Designing a minibinder against SdhE

This site on the FAD assembly factor SdhE, from Pseudomonadota, poses a problem of mixed chemistry. Its largely helical surface sets a tryptophan and a phenylalanine among arginines, glutamates and amides. Covering rings is generally favorable, but taking water from the polar groups beside them has a cost unless they find new partners.

Target sequence: MTPEQEFNRLRWRCRRGMRELDTLLMTFAEQRYAVAGTAGQAAFRRLLSLPDPEIVALLDGRLRSDDADLAAVVAQVLGERLSGGDHGRG

Starting binder: GPVLVFRPKAPRITDELFDRLFAEAHRILQEDYPELEEGYVPLIIEIRGRRYEFPFFFRRRHQ

Here is the predicted structure of the unmutated complex.
Amino acid sequence: MTPEQEFNRLRWRCRRGMRELDTLLMTFAEQRYAVAGTAGQAAFRRLLSLPDPEIVALLDGRLRSDDADLAAVVAQVLGERLSGGDHGRG
Amino acid sequence: GPVLVFRPKAPRITDELFDRLFAEAHRILQEDYPELEEGYVPLIIEIRGRRYEFPFFFRRRHQ
Repeated sequence: MTPEQEFNRLRWRCRRGMRELDTLLMTFAEQRYAVAGTAGQAAFRRLLSLPDPEIVALLDGRLRSDDADLAAVVAQVLGERLSGGDHGRG
Repeated sequence: GPVLVFRPKAPRITDELFDRLFAEAHRILQEDYPELEEGYVPLIIEIRGRRYEFPFFFRRRHQ
């Protein structure tokens, strides 16, 4: 599988049908995944494997993971929302 | 810019269908759009009256 194929596959999995959630996941996939390191990449793929309500609960802070890598990835996904990516919301 | 539309006869988008559509999309862009080096191309997939739009990432292969 080429890097382009893997990138499109990852982004396809970010589509959950919820506008804000899709934007957060897709932004991380496009801007942070490549530099997240092996552990960060695996943790993001694991986040995408969770049911949508669980992903939302993690991002809303209503659920906390005892998996440190998953918790770190959740914080990074939220960081894109909170710190304002260069082309995100004002 | 180009927009690619596929209307496969499959009942749903499986991983196998997904891989075939992406390979076909890449081939069309590679062969028919020589000025495109890389970028996002809207890919529309219509299956059984449902429409899916995906920003397909294309990067030209050299060799």

Every structure and outcome here comes from computation, with no affinity measured. Each round alters the working design, the best so far, and swaps always name binder residues.

At the start, the binder's first helix and a neighboring loop meet target N8, R9 and W12. Its third strand runs past target E4, F7, N8, R11, W12 and R15.

Round 1 pairs P55I with R61L. In the third strand, P55 makes a backbone hydrogen bond to target R11, while loop residue R61 grazes target T2 and Q5. Predicted binding is greatly reduced, and the variant cannot be placed reliably. Proline may hold the backbone in a useful shape, though either swap could be responsible.

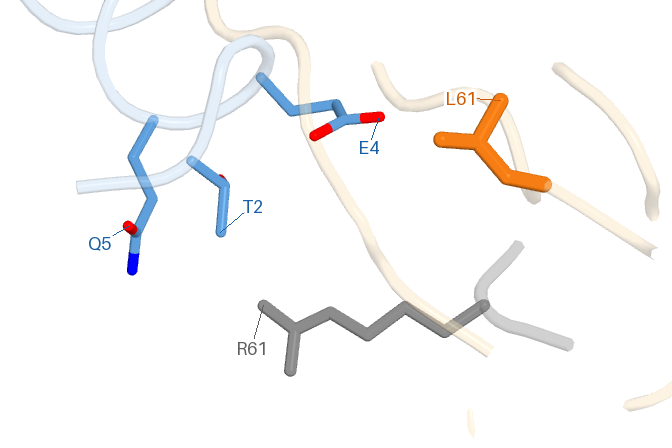
R61L is laid onto the earlier pose near target T2, E4 and Q5, with the old side chain gray, the new orange and target residues blue. Throughout, dashed lines are the polar contacts of just the one model drawn; the description keeps to bonds found in a majority of the models.

Round 2 tries F54Y and R61E. Strand residue F54 lies against target N8, R11, W12 and R15, whereas R61 is peripheral. The predicted loss is large, leaving no trustworthy pose. Tyrosine's hydroxyl may fit poorly in so enclosed a place, but the charge reversal could also matter.

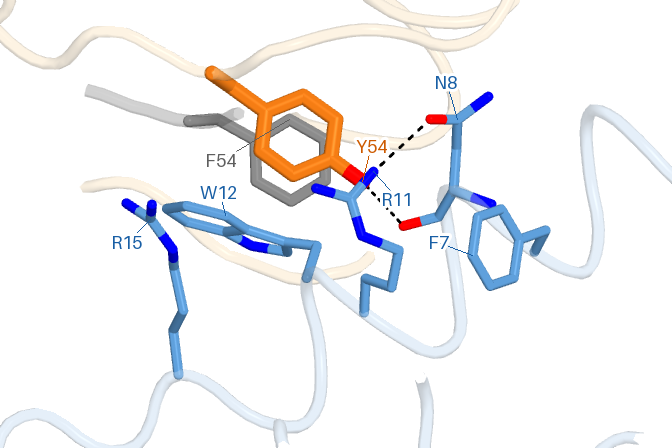
F54Y is shown among target F7, N8, R11, W12 and R15.

Round 3 combines P55Y and F57L. P55 bonds to target R11, and F57 rests on target E4 and F7 while its backbone bonds to N8. Predicted binding is reduced. The new contacts are uncertain, but losing either proline's rigidity or phenylalanine's flat face might loosen the strand's fit.

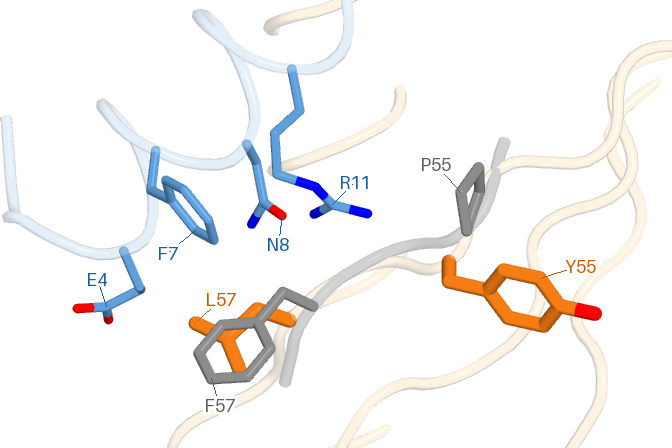
F57L and P55Y appear with target E4, F7, N8 and R11.

Round 4 makes D15Y and D19E in the first helix. D15 brushes target R9, and D19 forms a salt bridge with it. The result is a predicted loss. Glutamate retains the charge at 19, and without a dependable pose the cause stays unclear.

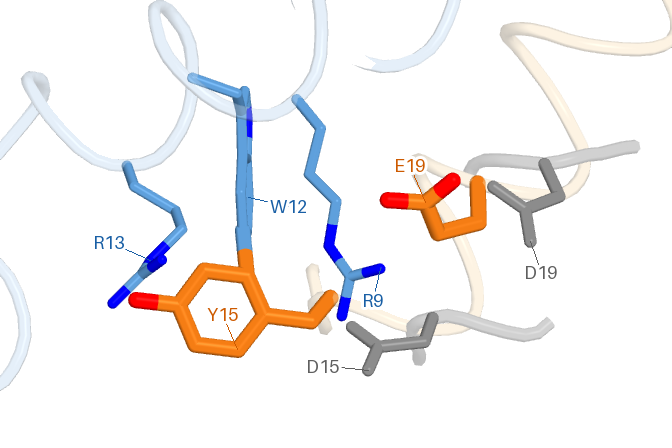
D19E and D15Y are drawn beside target R9, W12 and R13.

Round 5 brings I13P and D19L. Loop residue I13 touches target W12, and D19 pairs with target R9. Predicted binding is improved, and both swaps enter the working design. L19 now lies against target R9, while P13 has no steady contact. Elsewhere, binder D15 hydrogen-bonds to target W12, binder F22 reaches that same ring, and binder H26 bonds to target E4 as binder F57 leaves it. Leucine may suit arginine's hydrocarbon stem, and proline may stiffen the loop, but their contributions cannot be separated.

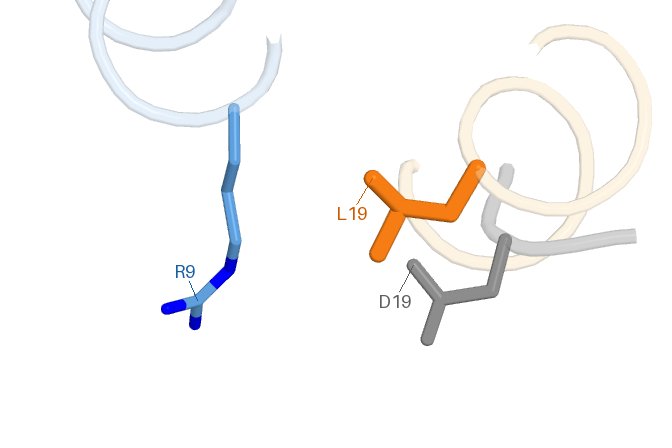
D19L is shown next to target R9.

Round 6 tests F54D and R61A. F54 sits among target N8, R11, W12 and R15, and R61 skims target T2, E4 and Q5. Predicted binding falls sharply, with no reliable placement. Despite the nearby arginines, a small acid probably cannot replace a broad ring.

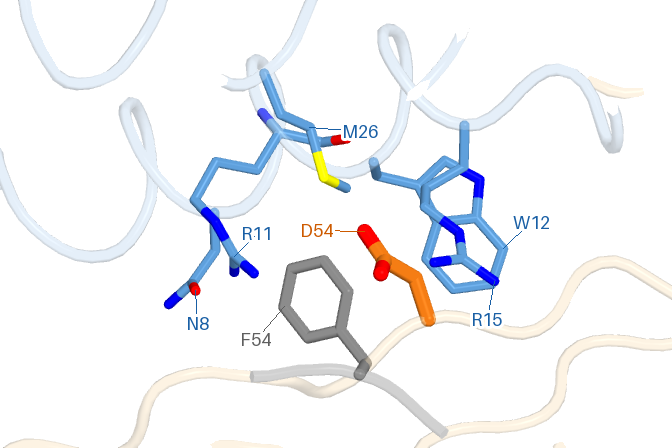
F54D appears among target N8, R11, W12 and R15.

Round 7 joins F54T to F57V. F54 covers the patch around target W12, while F57 touches target F7 and bonds through its backbone to N8. A large predicted loss follows. No pose is convincing, plausibly because both short side chains give up much packing surface.

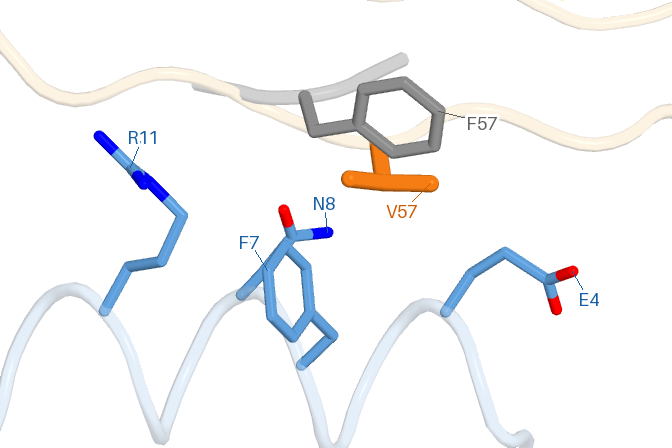
F57V is drawn with target E4, F7, N8 and R11.

Round 8 introduces F57H and F58R. F57 leans on target F7, and its strand neighbor F58 scarcely reaches target E4. Predicted binding is much reduced, and the contacts are unresolved. Histidine may be too polar here, or F58 may support the binder's own fold.

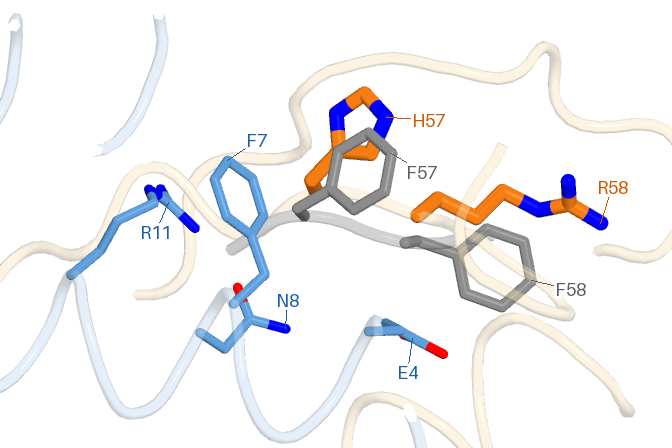
F57H and F58R are overlaid on the earlier pose beside target E4, F7, N8 and R11.

Round 9 makes P55W and F56L, changing the proline bonded to target R11 and the strand ring resting on target N8. The predicted loss is large, with no settled pose. Every replacement of P55 has accompanied a loss, although always alongside another swap.

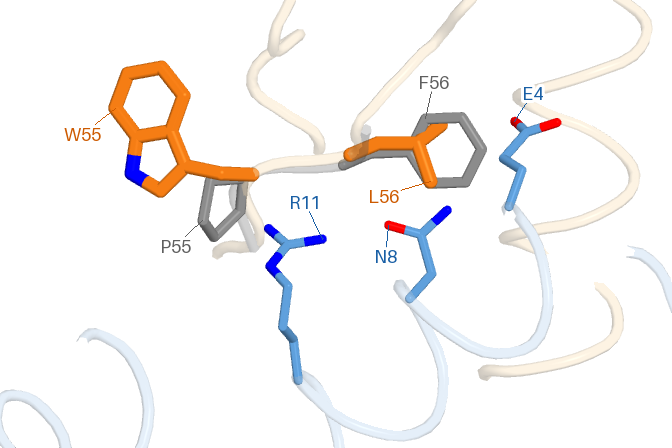
P55W and F56L are superimposed on the earlier pose near target E4, N8 and R11.

Round 10 couples F18L with F54T. Helix residue F18 and strand residue F54 both touch target W12. Predicted binding drops steeply, and the binder has no clear position. F54T is shared with round 7, which casts suspicion on that swap without isolating it.

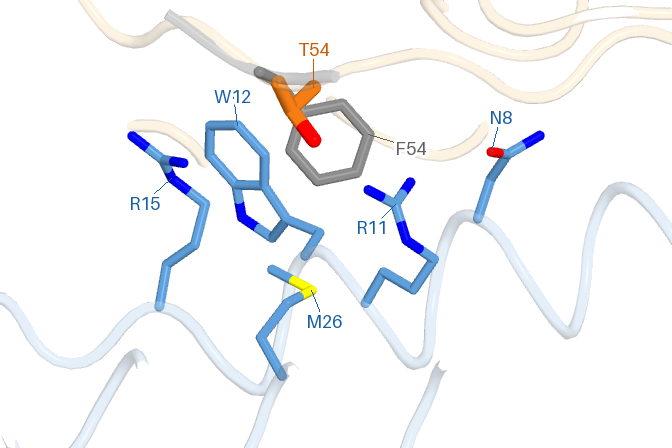
F54T is shown with target N8, R11, W12 and R15.

Round 11 replaces the same neighbors of target W12 through F18Q and F54I. Again the predicted loss is large and the pose uncertain. Isoleucine keeps position 54 hydrophobic, so ring shape may matter too, though the polar glutamine at 18 clouds that inference.

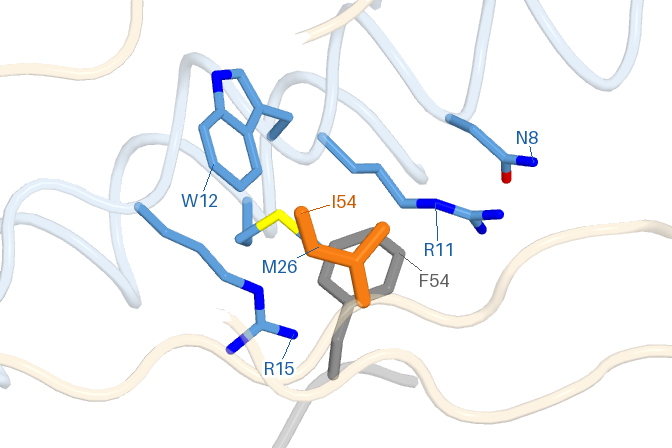
F54I is drawn amid target N8, R11, W12 and R15.

Round 12 tries F18M and F56Y, where F18 contacts target W12 and F56 contacts target N8. The pair gives a predicted gain and is carried forward. Both contacts persist, and Y56 also lies against target E4 and hydrogen-bonds to it. Binder P13 now meets target W12, binder H26 adds packing against target E4, and binder D15 trades its bond to target W12 for a salt bridge with R9. Tyrosine plausibly helps by offering the glutamate a hydroxyl while keeping the ring, but flexible methionine may contribute as well.

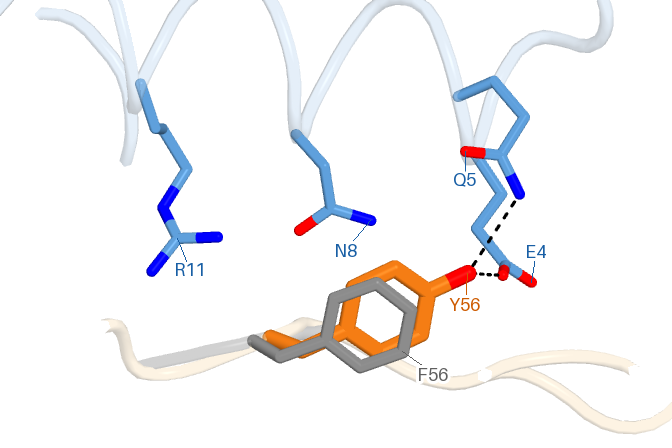
F56Y appears beside target E4, Q5, N8 and R11.

Round 13 applies M18S and Y56V. M18 rests on target W12, and Y56 engages target E4 and N8. Predicted binding is greatly reduced. S18 still touches target W12 and even hydrogen-bonds to it, and binder I45 reaches that ring too. However, V56 keeps only target N8, which binder F54 no longer touches. The new bond apparently cannot make up for smaller side chains and the lost link to target E4.

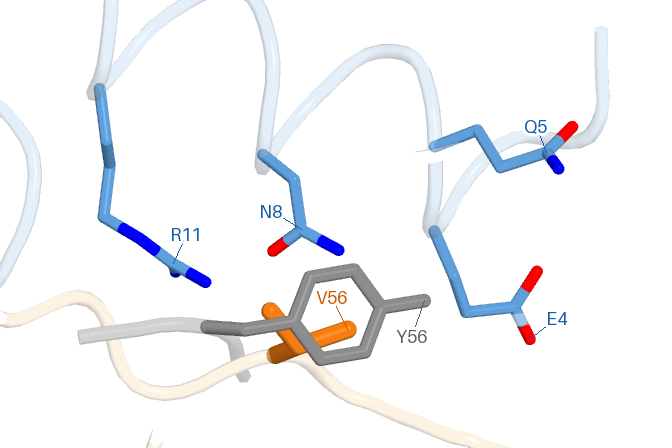
Y56V is shown near target E4, Q5, N8 and R11.

Round 14 combines E53D and F57I. These strand residues make backbone hydrogen bonds to target R15 and N8 respectively, and F57 also touches target F7. Predicted binding is reduced. Both bonds survive, and I57 contacts target F7 and R11, but binder H26 and Y56 lose packing against target E4, as does binder Y40 against target R11. A changed side-chain shape may be disturbing its neighbors' fit.

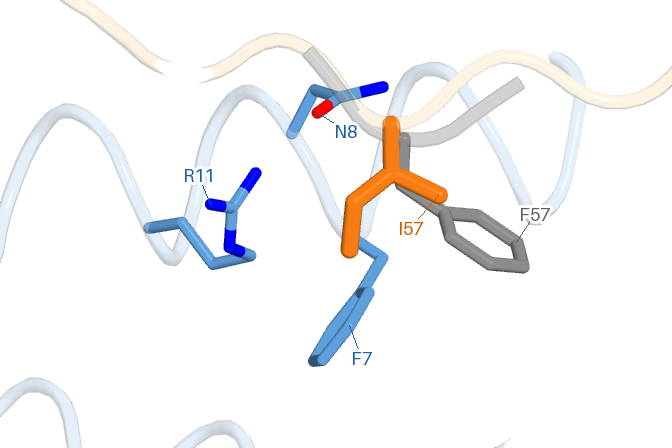
F57I is drawn with target F7, N8 and R11.

Round 15 makes F22L and R59F. Helix residue F22 spans target N8 and W12, and strand residue R59 bonds through its backbone to target E4. The outcome is a large predicted loss. L22 touches target N8 and R9 but misses W12, while F59 only grazes target E4. Either the reduced cover on the tryptophan or the missing bond could account for this.

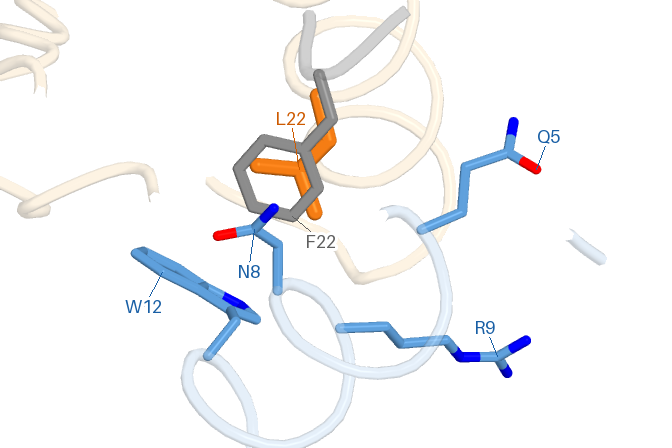
F22L appears with target Q5, N8, R9 and W12.

Round 16 tests D15E and A23M in the helix. D15 forms a salt bridge with target R9, and A23 hardly reaches target Q5. Predicted binding is essentially unchanged, so the working design stands. E15 keeps the bridge and lies against target R9, W12 and R13, M23 remains marginal, and binder Y52 leaves target W12. These changes may offset each other.

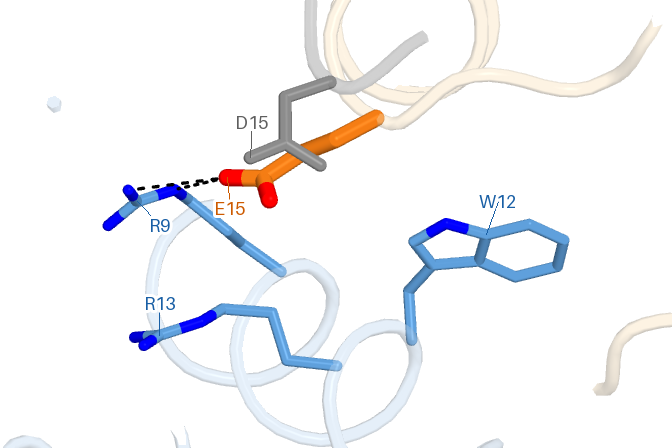
D15E is shown beside target R9, W12 and R13.

Round 17 pairs L19Y with H26D, also in the helix. L19 touches target M1 and R9, while H26 rests against target E4 and bonds to it. Predicted binding stays about level, and neither swap is kept. Y19 retains target R9, but D26 has no stable contact. Among other shifts, binder D15 exchanges its salt bridge for a bond to target W12, and binder F22 and F57 gain target R9 and E4 respectively. Such rearrangement may compensate for what is lost.

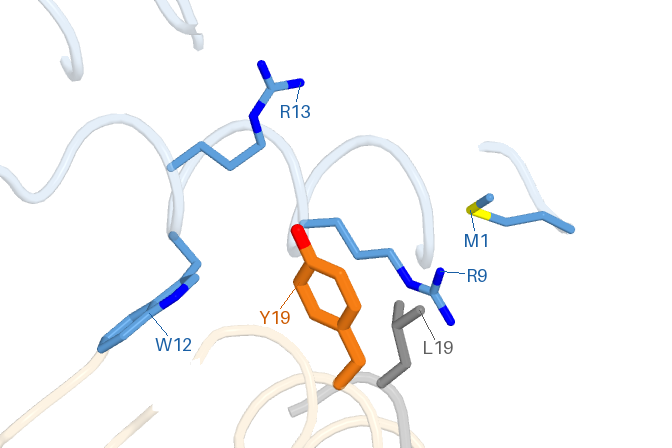
L19Y is drawn near target M1, R9, W12 and R13.

Round 18 introduces M18I and Y40W. M18 contacts target W12, and Y40, in the second strand, contacts target R11. There is no clear predicted change, and the working design is retained. I18 still meets target W12, suggesting latitude among hydrophobic side chains. W40 extends across target F7, R11 and E30, yet the broader contact brings no evident benefit.

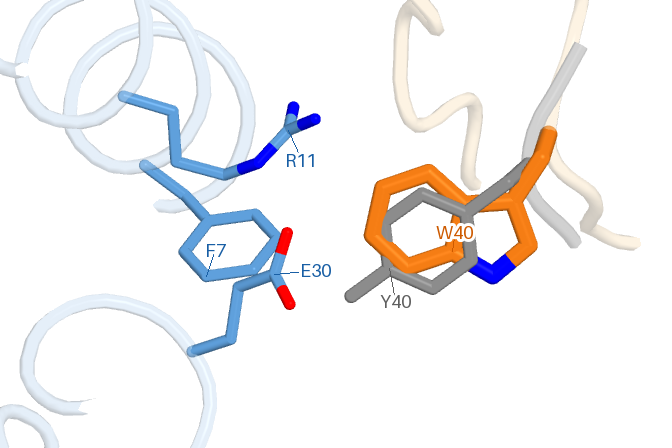
Y40W appears with target F7, R11 and E30.

The best design overall is that of round 12, carrying I13P, F18M, D19L and F56Y. Its predicted binding is greatly improved over the start, and its interface is modelled with confidence.

Final binder: GPVLVFRPKAPRPTDELMLRLFAEAHRILQEDYPELEEGYVPLIIEIRGRRYEFPYFFRRRHQ

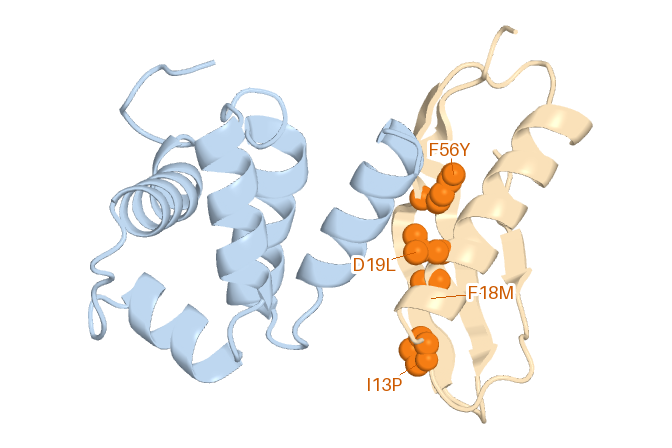
The final complex shows the target in pale blue and the binder in pale orange, with side chains that differ from the start as orange spheres.

Because the swaps come in pairs, preferences at single positions remain inferences. The predictions favor a binder strand that makes backbone hydrogen bonds from positions 53, 55, 57 and 59 to target R15, R11, N8 and E4, with proline retained at 55. That strand does best with aromatic side chains: F54 among target N8, R11, W12 and R15, Y56 reaching target E4, and F57 against target F7.

On the binder's helix, the predictions favor F22 and a hydrophobic residue such as methionine or isoleucine at 18 to cover target W12, with P13 in the adjoining loop. Target R9 is well served by an acid at binder position 15 and leucine or tyrosine at 19, while binder positions 23, 26 and 40 appear more tolerant. The changes to avoid are replacing F54, even with tyrosine, replacing P55, and exchanging the rings at 22, 56 or 57 for smaller side chains.